Tuning a nanobody against tubulin-specific chaperone A

A leucine lying among the lysines and glutamates of a helix marked the site where this nanobody met its target, tubulin-specific chaperone A from Schizosaccharomyces pombe. All structures and binding effects described here were predicted by computer, not measured in a laboratory.

Target sequence: MSNTVRSLVIKTNVVKRIIKDVELAHIDINEAEKRVQSKIDNGEDSAEIEHQKFVLKKHLEALPDALVRLRNATNDLESISSDSAYEGTPELEQANEYLEKAKEVIEKEQTNFPTNGYH

Starting nanobody: QVQLQESGGGLVQAGGSLRLSCTTSGFLGGIKAISWFRQAPGEEREFVGAITLKVSVAYYADSVKGRFTISRDNAKNTFYLQMNSLKTEDTAVYYCAASRSYLTMDGAVDYWGQGTQVTVSS

The two are predicted to dock like this:
């Protein structure tokens, strides 16, 4: 692999990893929220419920960080991908694939209600 | 349809406090969080903090942790942003927002309020 495309591959893999981090953050939040709700429903001790709310809070705080990192990494990959030296390479094809996947992840975070939005 | 109306913005000196209100109307079904964003001139909107609707857990951006608190009233149609120890860097238009996900990006918001100006003078 030439040194020219190595940067492209590295930045593609950064985007790929952060997409996974966003997916895992959503799983962690959903599981923690279910655990808080279950303990409330079962009438468990208030200290235990507050502990689980703190755990949920930490997972909630991790999601903004992952999304900022995804936006920054996607912008960085898009910027380097404009170099004509990469045209026709399979590495550029993969970079474009992950740019598209990153945009889909961002769009999934914006899932609309059936009403087409309101202004 | 969800509608949001902010109030409580104004001019305050650094070190001071201000409380913003977000009055919601309409059905909140499917909404997971009520959040606050802010936008300074020439900058993108940035996440300030949010409160989850199901279990009422509040969370915040690092830049405001320990200074800002989000709460909701007992009728659950009004949310508050209590801002303490204000800095000139907190000067911005503040927006309340409703979303179906636990997000920090402005593109993930389903409904926006109109915004209220907060100006922190030195």
């Amino acid at each position: 692999m030439s040194n020219t495309v190595r940067s492209l591959v590295i930045k593609t893999n950064v985007v790929k990893r952060i997409i996974k981090d966003v997916e895992l953050a959503h799983i962690d939040i959903n599981e923690a929220e279910k655990r808080v709700q279950s303990k409330i429903d079962n009438g468990e001790d208030s200290a235990e419920i507050e502990h689980q709310k703190f755990v949920l809070k930490k997972h909630l705080e991790a999601l903004p960080d992952a999304l900022v990192r995804l936006r920054n990494a996607t912008n960085d990959l898009e910027s380097i991908s404009s170099d004509s030296a990469y045209e026709g390479t399979p590495e550029l094809e993969q970079a474009n694939e992950y740019l598209e996947k990153a945009k889909e992840v961002i769009e999934k975070e914006q899932t609309n209600f059936p009403t087409n939005g309101y202004h | 349809q969800v509608q949001l109306q902010e109030s409580g913005g104004g001019l305050v000196q650094a070190g001071g406090s201000l409380r913003l209100s977000c009055t919601t109307s309409g059905f909140l079904g499917g909404i997971k969080a009520i959040s606050w964003f802010r936008q300074a001139p020439g900058e993108e909107r940035e996440f300030v903090g949010a409160i989850t609707l199901k279990v009422s857990v509040a969370y915040y951006a690092d830049s405001v942790k320990g200074r800002f608190t989000i709460s909701r009233d007992n009728a659950k149609n009004t949310f508050y942003l209590q801002m303490n120890s204000l800095k000139t860097e907190d000067t911005a238009v503040y927006y309340c927002a409703a979303s179906r996900s636990y997000l920090t990006m402005d593109g993930a918001v389903d409904y926006w309020g109109q915004g209220t100006q907060v100006t922190v003078s030195s």

Both chains are numbered sequentially, not by an antibody scheme. The leucine, target L60, was initially covered by binder T52, V57 and Y59 from CDR2 and Y102 from CDR3. Each candidate was made from the best design so far, called the template, and carried two substitutions, so their separate effects were generally unresolved.

Candidate 1, with A58->T in CDR2 and Y102->V in CDR3, was predicted to impair binding. T58 made a backbone hydrogen bond to target K57. However, the tyrosine had rested against target I29 and L60 and hydrogen-bonded to E33, whereas valine, in a shifted pose, reached only E33. It was probably too short to span the two helices.

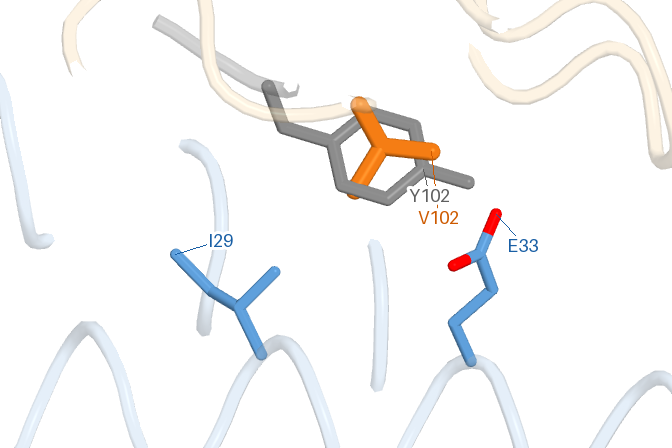
Y102->V near target I29 and E33, with the old side chain gray, the new one orange and target residues blue. These views use one predicted model apiece and draw its polar contacts as dashes; the text counts only contacts that most of the models share.

Predicted affinity fell sharply in candidate 2, with V57->D and the CDR3 substitution M105->D. V57 had nestled among target K53, L56, K57 and L60, and M105 against L67 and R71. No reliable binding arrangement emerged, plausibly because carboxylates are costly to bury against leucines.

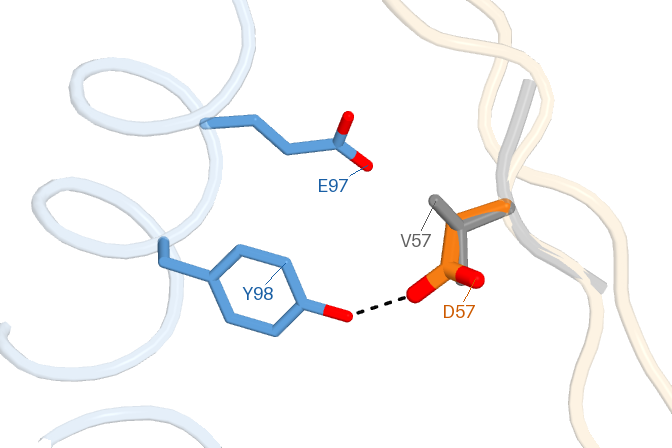
V57->D with target E97 and Y98.

Candidate 3 paired T104->P with M105->I in CDR3 and was expected to enhance affinity. Threonine had touched only target P64, while proline also reached L63 and L67. Residue 105 moved from target L67 and R71 to I106 and E107, and binder framework residue F47 settled on P64. Proline's rigid, nonpolar ring may have suited this hydrophobic patch. Both substitutions entered the template.

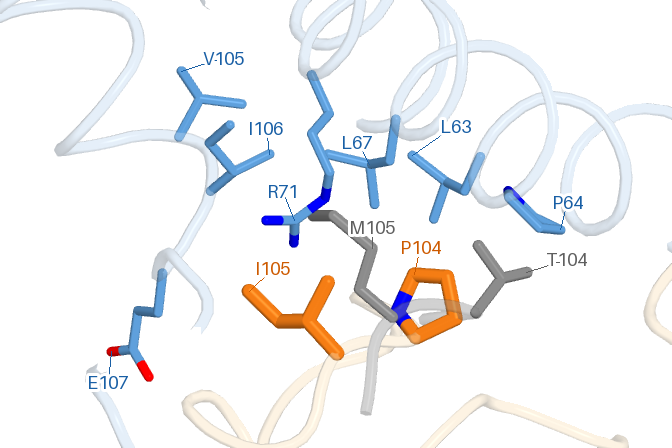
T104->P and M105->I with target L63, P64, L67, R71, I106 and E107.

In candidate 4, V57->W and the CDR3 change A108->R were predicted to be very damaging. Arginine formed a salt bridge with target E109, where alanine had no lasting partner, but the nanobody docked differently. Tryptophan traded valine's contacts with target K53 and L56 for E61 and P64, suggesting that it did not fit the original space.

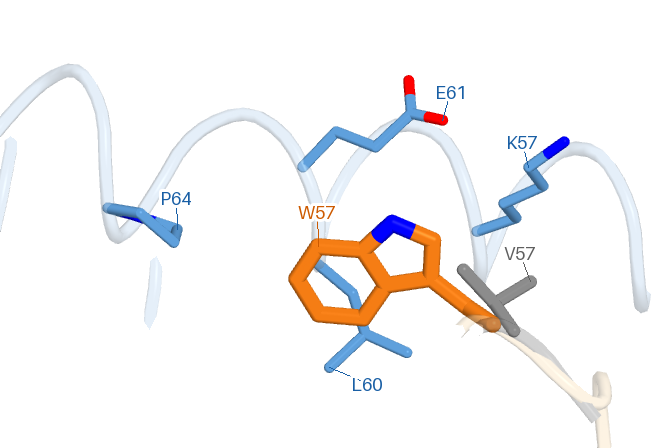
V57->W with target K57, L60, E61 and P64.

Predicted binding was weaker for candidate 5, carrying P104->V and D106->T in CDR3. Valine merely grazed target P64, giving up L63 and L67, and neither residue at 106 held a steady contact. Nonpolar character alone apparently could not replace proline's shape.

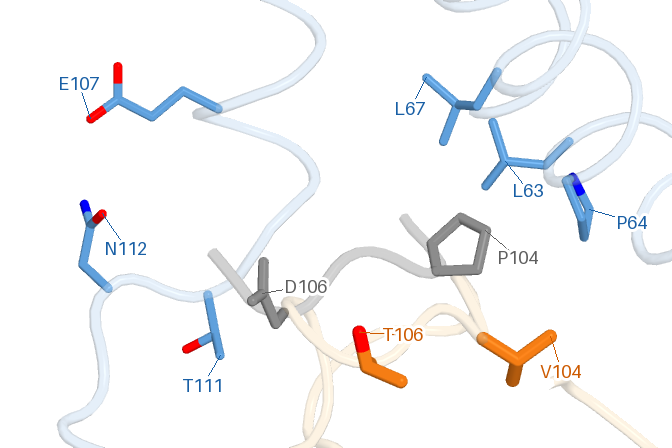
P104->V and D106->T with target L63, P64, L67 and E107.

Candidate 6 put I105->R and G107->R into CDR3 and was expected to reduce affinity. In place of isoleucine's packing and glycine's glancing touch, the arginines formed salt bridges with target E109 and E107, respectively. The pose shifted, however, pulling binder F47 off target P64, and binder T52 and V57 off L60. Those losses may have outweighed the new charge pairs.

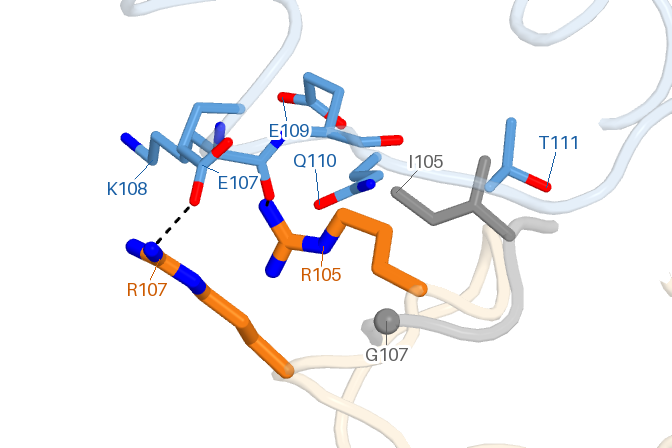
I105->R and G107->R with target E107, K108, E109 and Q110.

With I105->M and G107->Y in candidate 7, predicted affinity fell. Methionine moved to target L67, while tyrosine lay against I106, E107 and Q110 and added hydrogen bonds. Binder F47, T52 and V57 lost the same contacts as before, so a local gain again seemed to cost packing elsewhere.

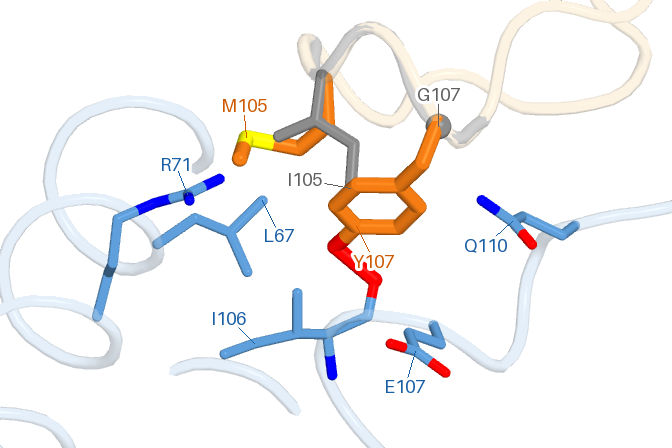
I105->M and G107->Y with target L67, I106, E107 and Q110.

Candidate 8, I105->L with D106->L, was predicted to impair binding. L105 left target I106 and E107 for P64 and V68, and the previously unengaged position 106 reached L67, E109 and Q110. The leucines may have drawn the loop into a competing arrangement, since binder F47 lost P64 and A58 lost its backbone bond to target K57.

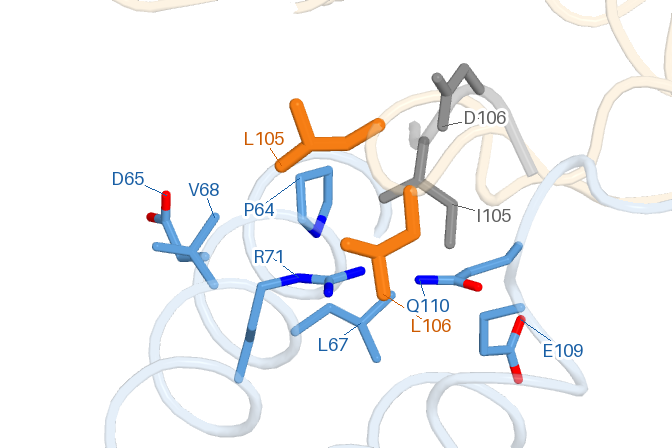
I105->L and D106->L with target P64, L67, V68, E109 and Q110.

P104->S and I105->M gave candidate 9 weaker predicted binding. Serine abandoned proline's hydrophobic patch and only brushed target K108 and E109, while methionine moved to K108. A small, polar residue was probably a poor replacement for the ring.

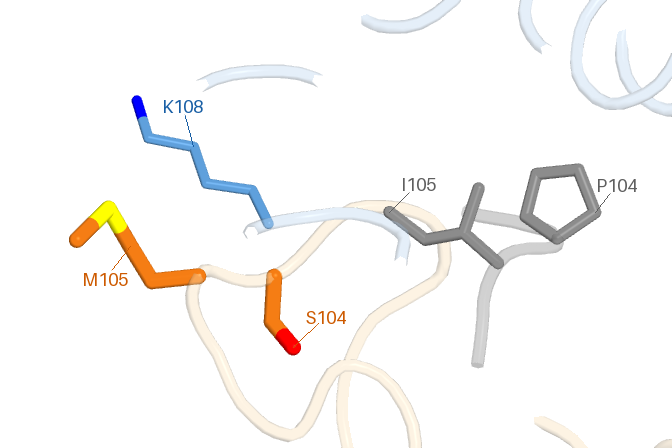
P104->S and I105->M with target K108.

Candidate 10 combined Y102->K and P104->M, a pair predicted to be damaging. Lysine formed a salt bridge with target E33 but lost tyrosine's hold on I29 and L60. Methionine kept target P64 and exchanged L63 and L67 for F113. Complementary charge seemingly did not repay the lost nonpolar contact.

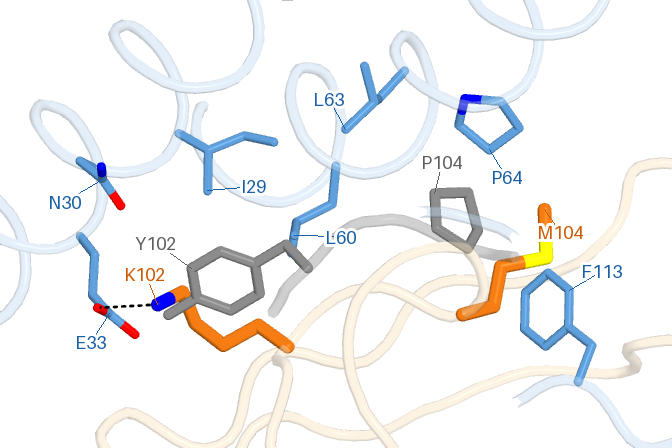
Y102->K and P104->M with target I29, E33, L60, P64 and F113.

In candidate 11, I31->L in CDR1 and G107->Y were predicted to be tolerated, without a gain, so the template stayed. Position 31 had no stable contact either way. Unlike glycine, tyrosine hydrogen-bonded along the target backbone from E104 to E109, but binder F47 lost target P64 and binder P104 lost L63, perhaps cancelling the benefit.

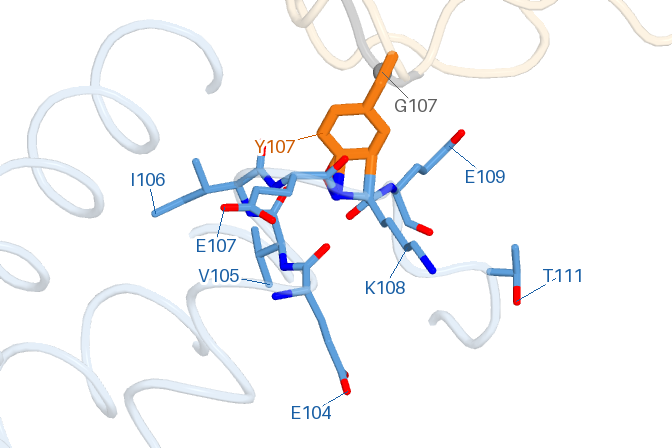
G107->Y with target E104 through E109.

Predicted affinity dropped for candidate 12, with K54->S in CDR2 and L103->V in CDR3. Serine replaced lysine's packing against target E33 and Q37 with a hydrogen bond to E33, and residue 103 moved from target H26 to L63. The accompanying shift stripped contacts from target L60 and P64, a possible cause of the decline.

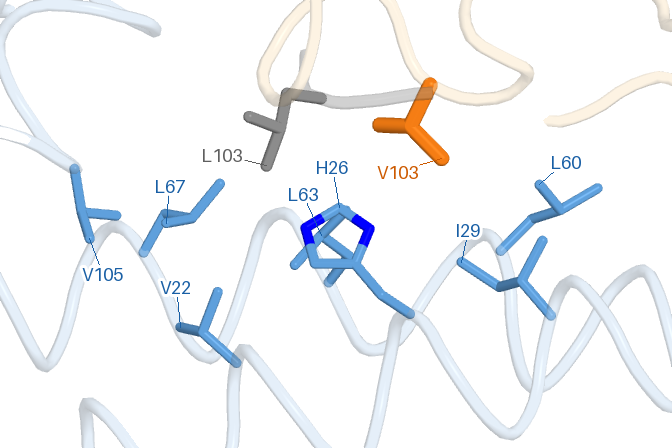
L103->V with target H26, I29, L60 and L63.

Candidate 13 introduced V55->D in CDR2 with D106->E and was predicted to improve binding. Valine had leaned on target V36 and Q37, whereas aspartate only skimmed V36, I40, K53 and L56. Position 106 still lacked a steady partner. Attraction to target K53 may have helped, but the contacts did not clearly explain the gain. This became the template.

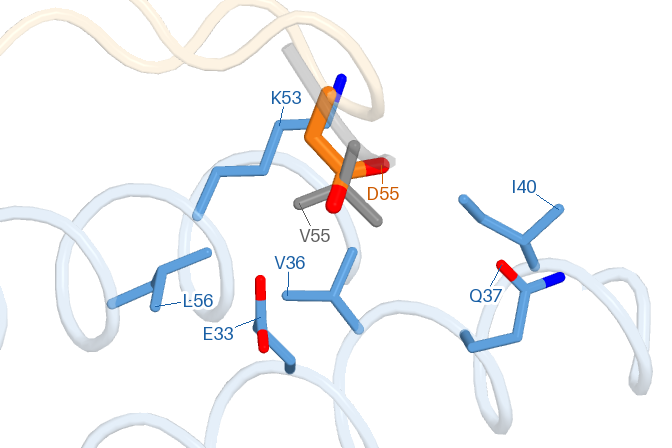
V55->D with target V36, Q37, I40, K53 and L56.

D55->W and I105->W, in candidate 14, were expected to reduce affinity greatly. W55 spread over target E33, V36, Q37, I40 and Y118, while W105 kept the template's contacts with target L67 and I106 and swapped K108 for Q110. The bulky rings may have forced the shift that separated binder F47 from target P64 and binder V57 from L60.

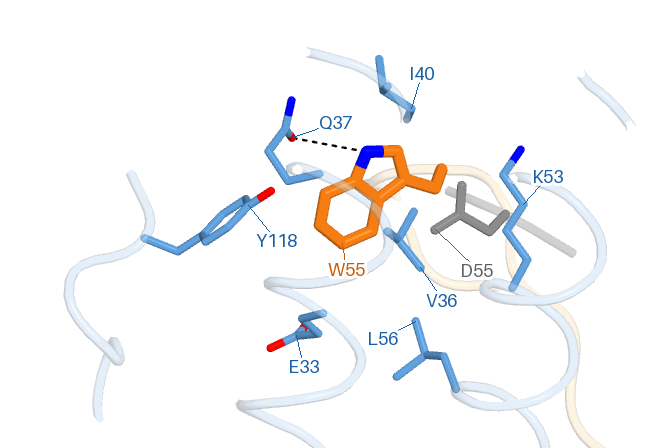
D55->W with target E33, V36, Q37, I40 and Y118.

Predicted affinity rose slightly with I31->S and A58->T, making candidate 15 the template. Neither position changed partners: 31 had none, and 58 kept its backbone bond to target K57. In a shifted pose, binder framework residue E44 gained a salt bridge to target R71 and a hydrogen bond to Q110, and binder D55 closed on K53. Meanwhile binder V57 lost L60, and Y102 lost I29 and its hydrogen bond to E33. The small benefit thus appeared indirect.

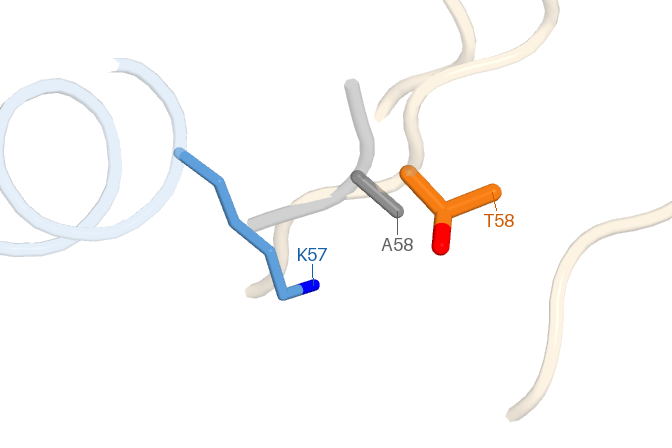
A58->T with target K57.

Candidate 16, with L53->I in CDR2 and Y102->V, had far weaker predicted binding. The nanobody could not be placed with confidence. Binder L53 had made no lasting contact, whereas Y102 had covered target E33, L56 and L60, so removing the aromatic ring was the likelier cause.

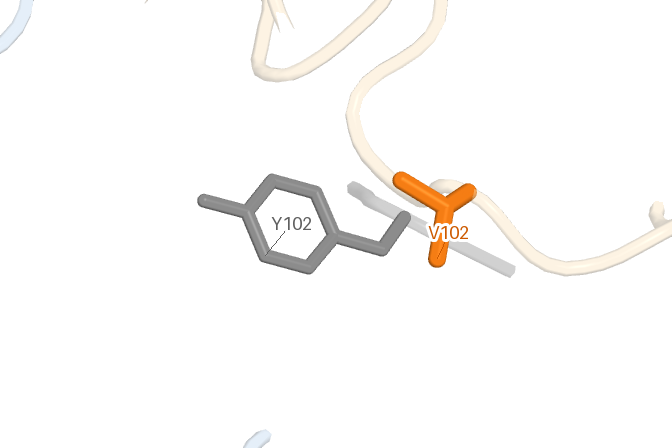
Y102->V, with no target residue near enough to be drawn.

For candidate 17, K32->R in CDR1 and L103->V were predicted to impair binding severely. The nanobody adopted another pose, with residue 32 leaving target H119 to bond with H26, N30 and E33. L103 had contacted target H26, I29, F113 and Y118, but valine sat against E33, V36 and L56. Leucine's extra reach may have mattered, or arginine may have favored the other pose.

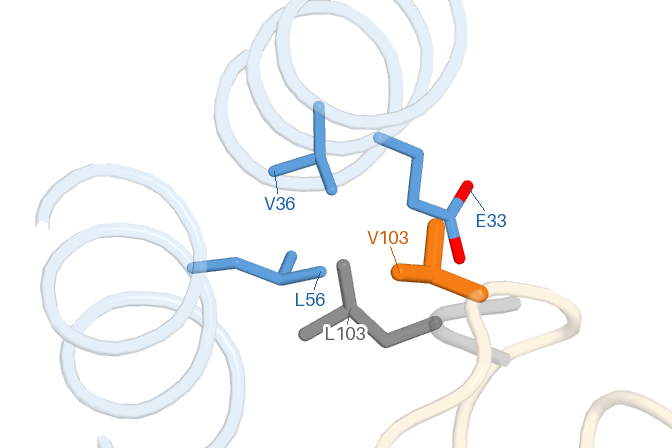
L103->V with target E33, V36 and L56.

Candidate 18 carried I105->F and G107->E, and its predicted affinity fell steeply. I105 had rested on target E109 and F113, and G107 had made backbone-to-backbone hydrogen bonds with the same pair. No dependable complex was found, perhaps because larger side chains and an acid near E109 disrupted that close approach.

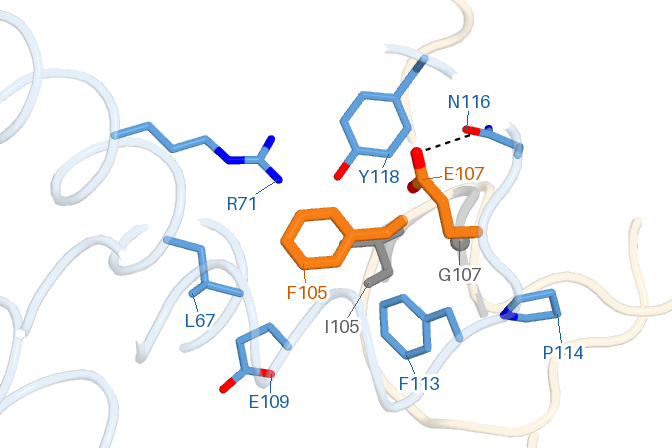
I105->F and G107->E with target L67, R71, E109 and F113.

E106->D and G107->Y, in candidate 19, were predicted to be highly damaging. Binder E106 had lain against target Q110, and the altered nanobody had no convincing placement. G107->Y had been tolerated in candidate 11, so either the newer backbone pairing required glycine or the shorter acid contributed.

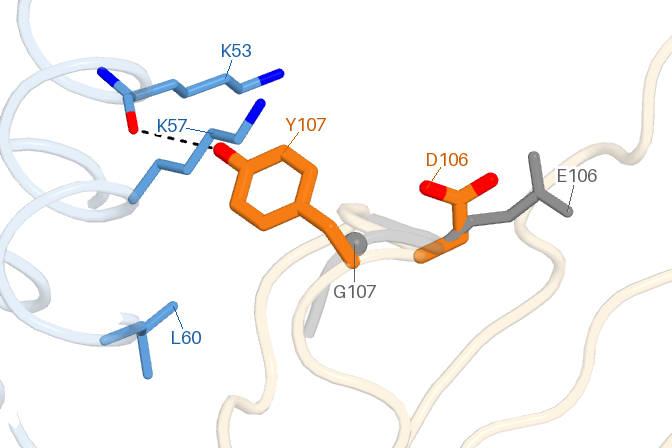
E106->D and G107->Y with target K53, K57 and L60.

The best design overall was candidate 15, with predicted binding far stronger than at the start and a confidently modelled interface. It carried I31->S, V55->D, A58->T, T104->P, M105->I and D106->E.

Final nanobody: QVQLQESGGGLVQAGGSLRLSCTTSGFLGGSKAISWFRQAPGEEREFVGAITLKDSVTYYADSVKGRFTISRDNAKNTFYLQMNSLKTEDTAVYYCAASRSYLPIEGAVDYWGQGTQVTVSS

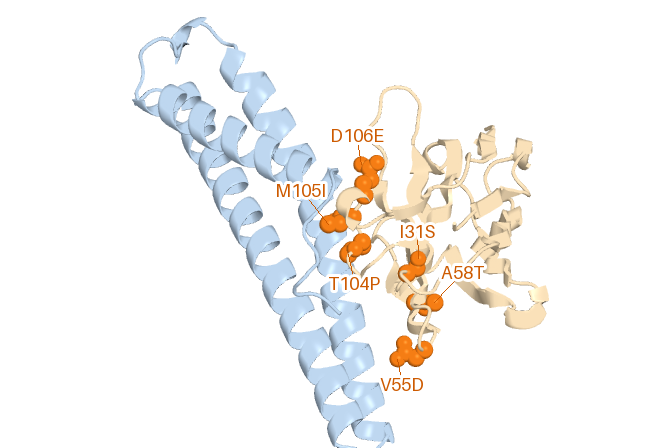
The final complex, with the target pale blue, the binder pale orange and side chains that differ from the start as orange spheres.

The predictions favored a binder that covered target L60, L63 and P64 with well-fitted rings: aromatics at binder 47, 59 and 102, and proline at 104. Around these, they favored a compact valine at 57, leucine at 103 and isoleucine at 105 against target F113, and, in the final pose, glycine at 107 for backbone pairing. Complementary charges lined the edge, with binder E44, D55 and K65 meeting target R71, K53 and E61, respectively.

The predictions disfavored pairs that replaced binder Y102 or P104, shortened L103, or put tryptophan at 55, 57 or 105 or aspartate at 57 and 105. New salt bridges and larger side chains generally brought no predicted benefit when the nanobody gave up its packing around target L60 and P64 to accommodate them.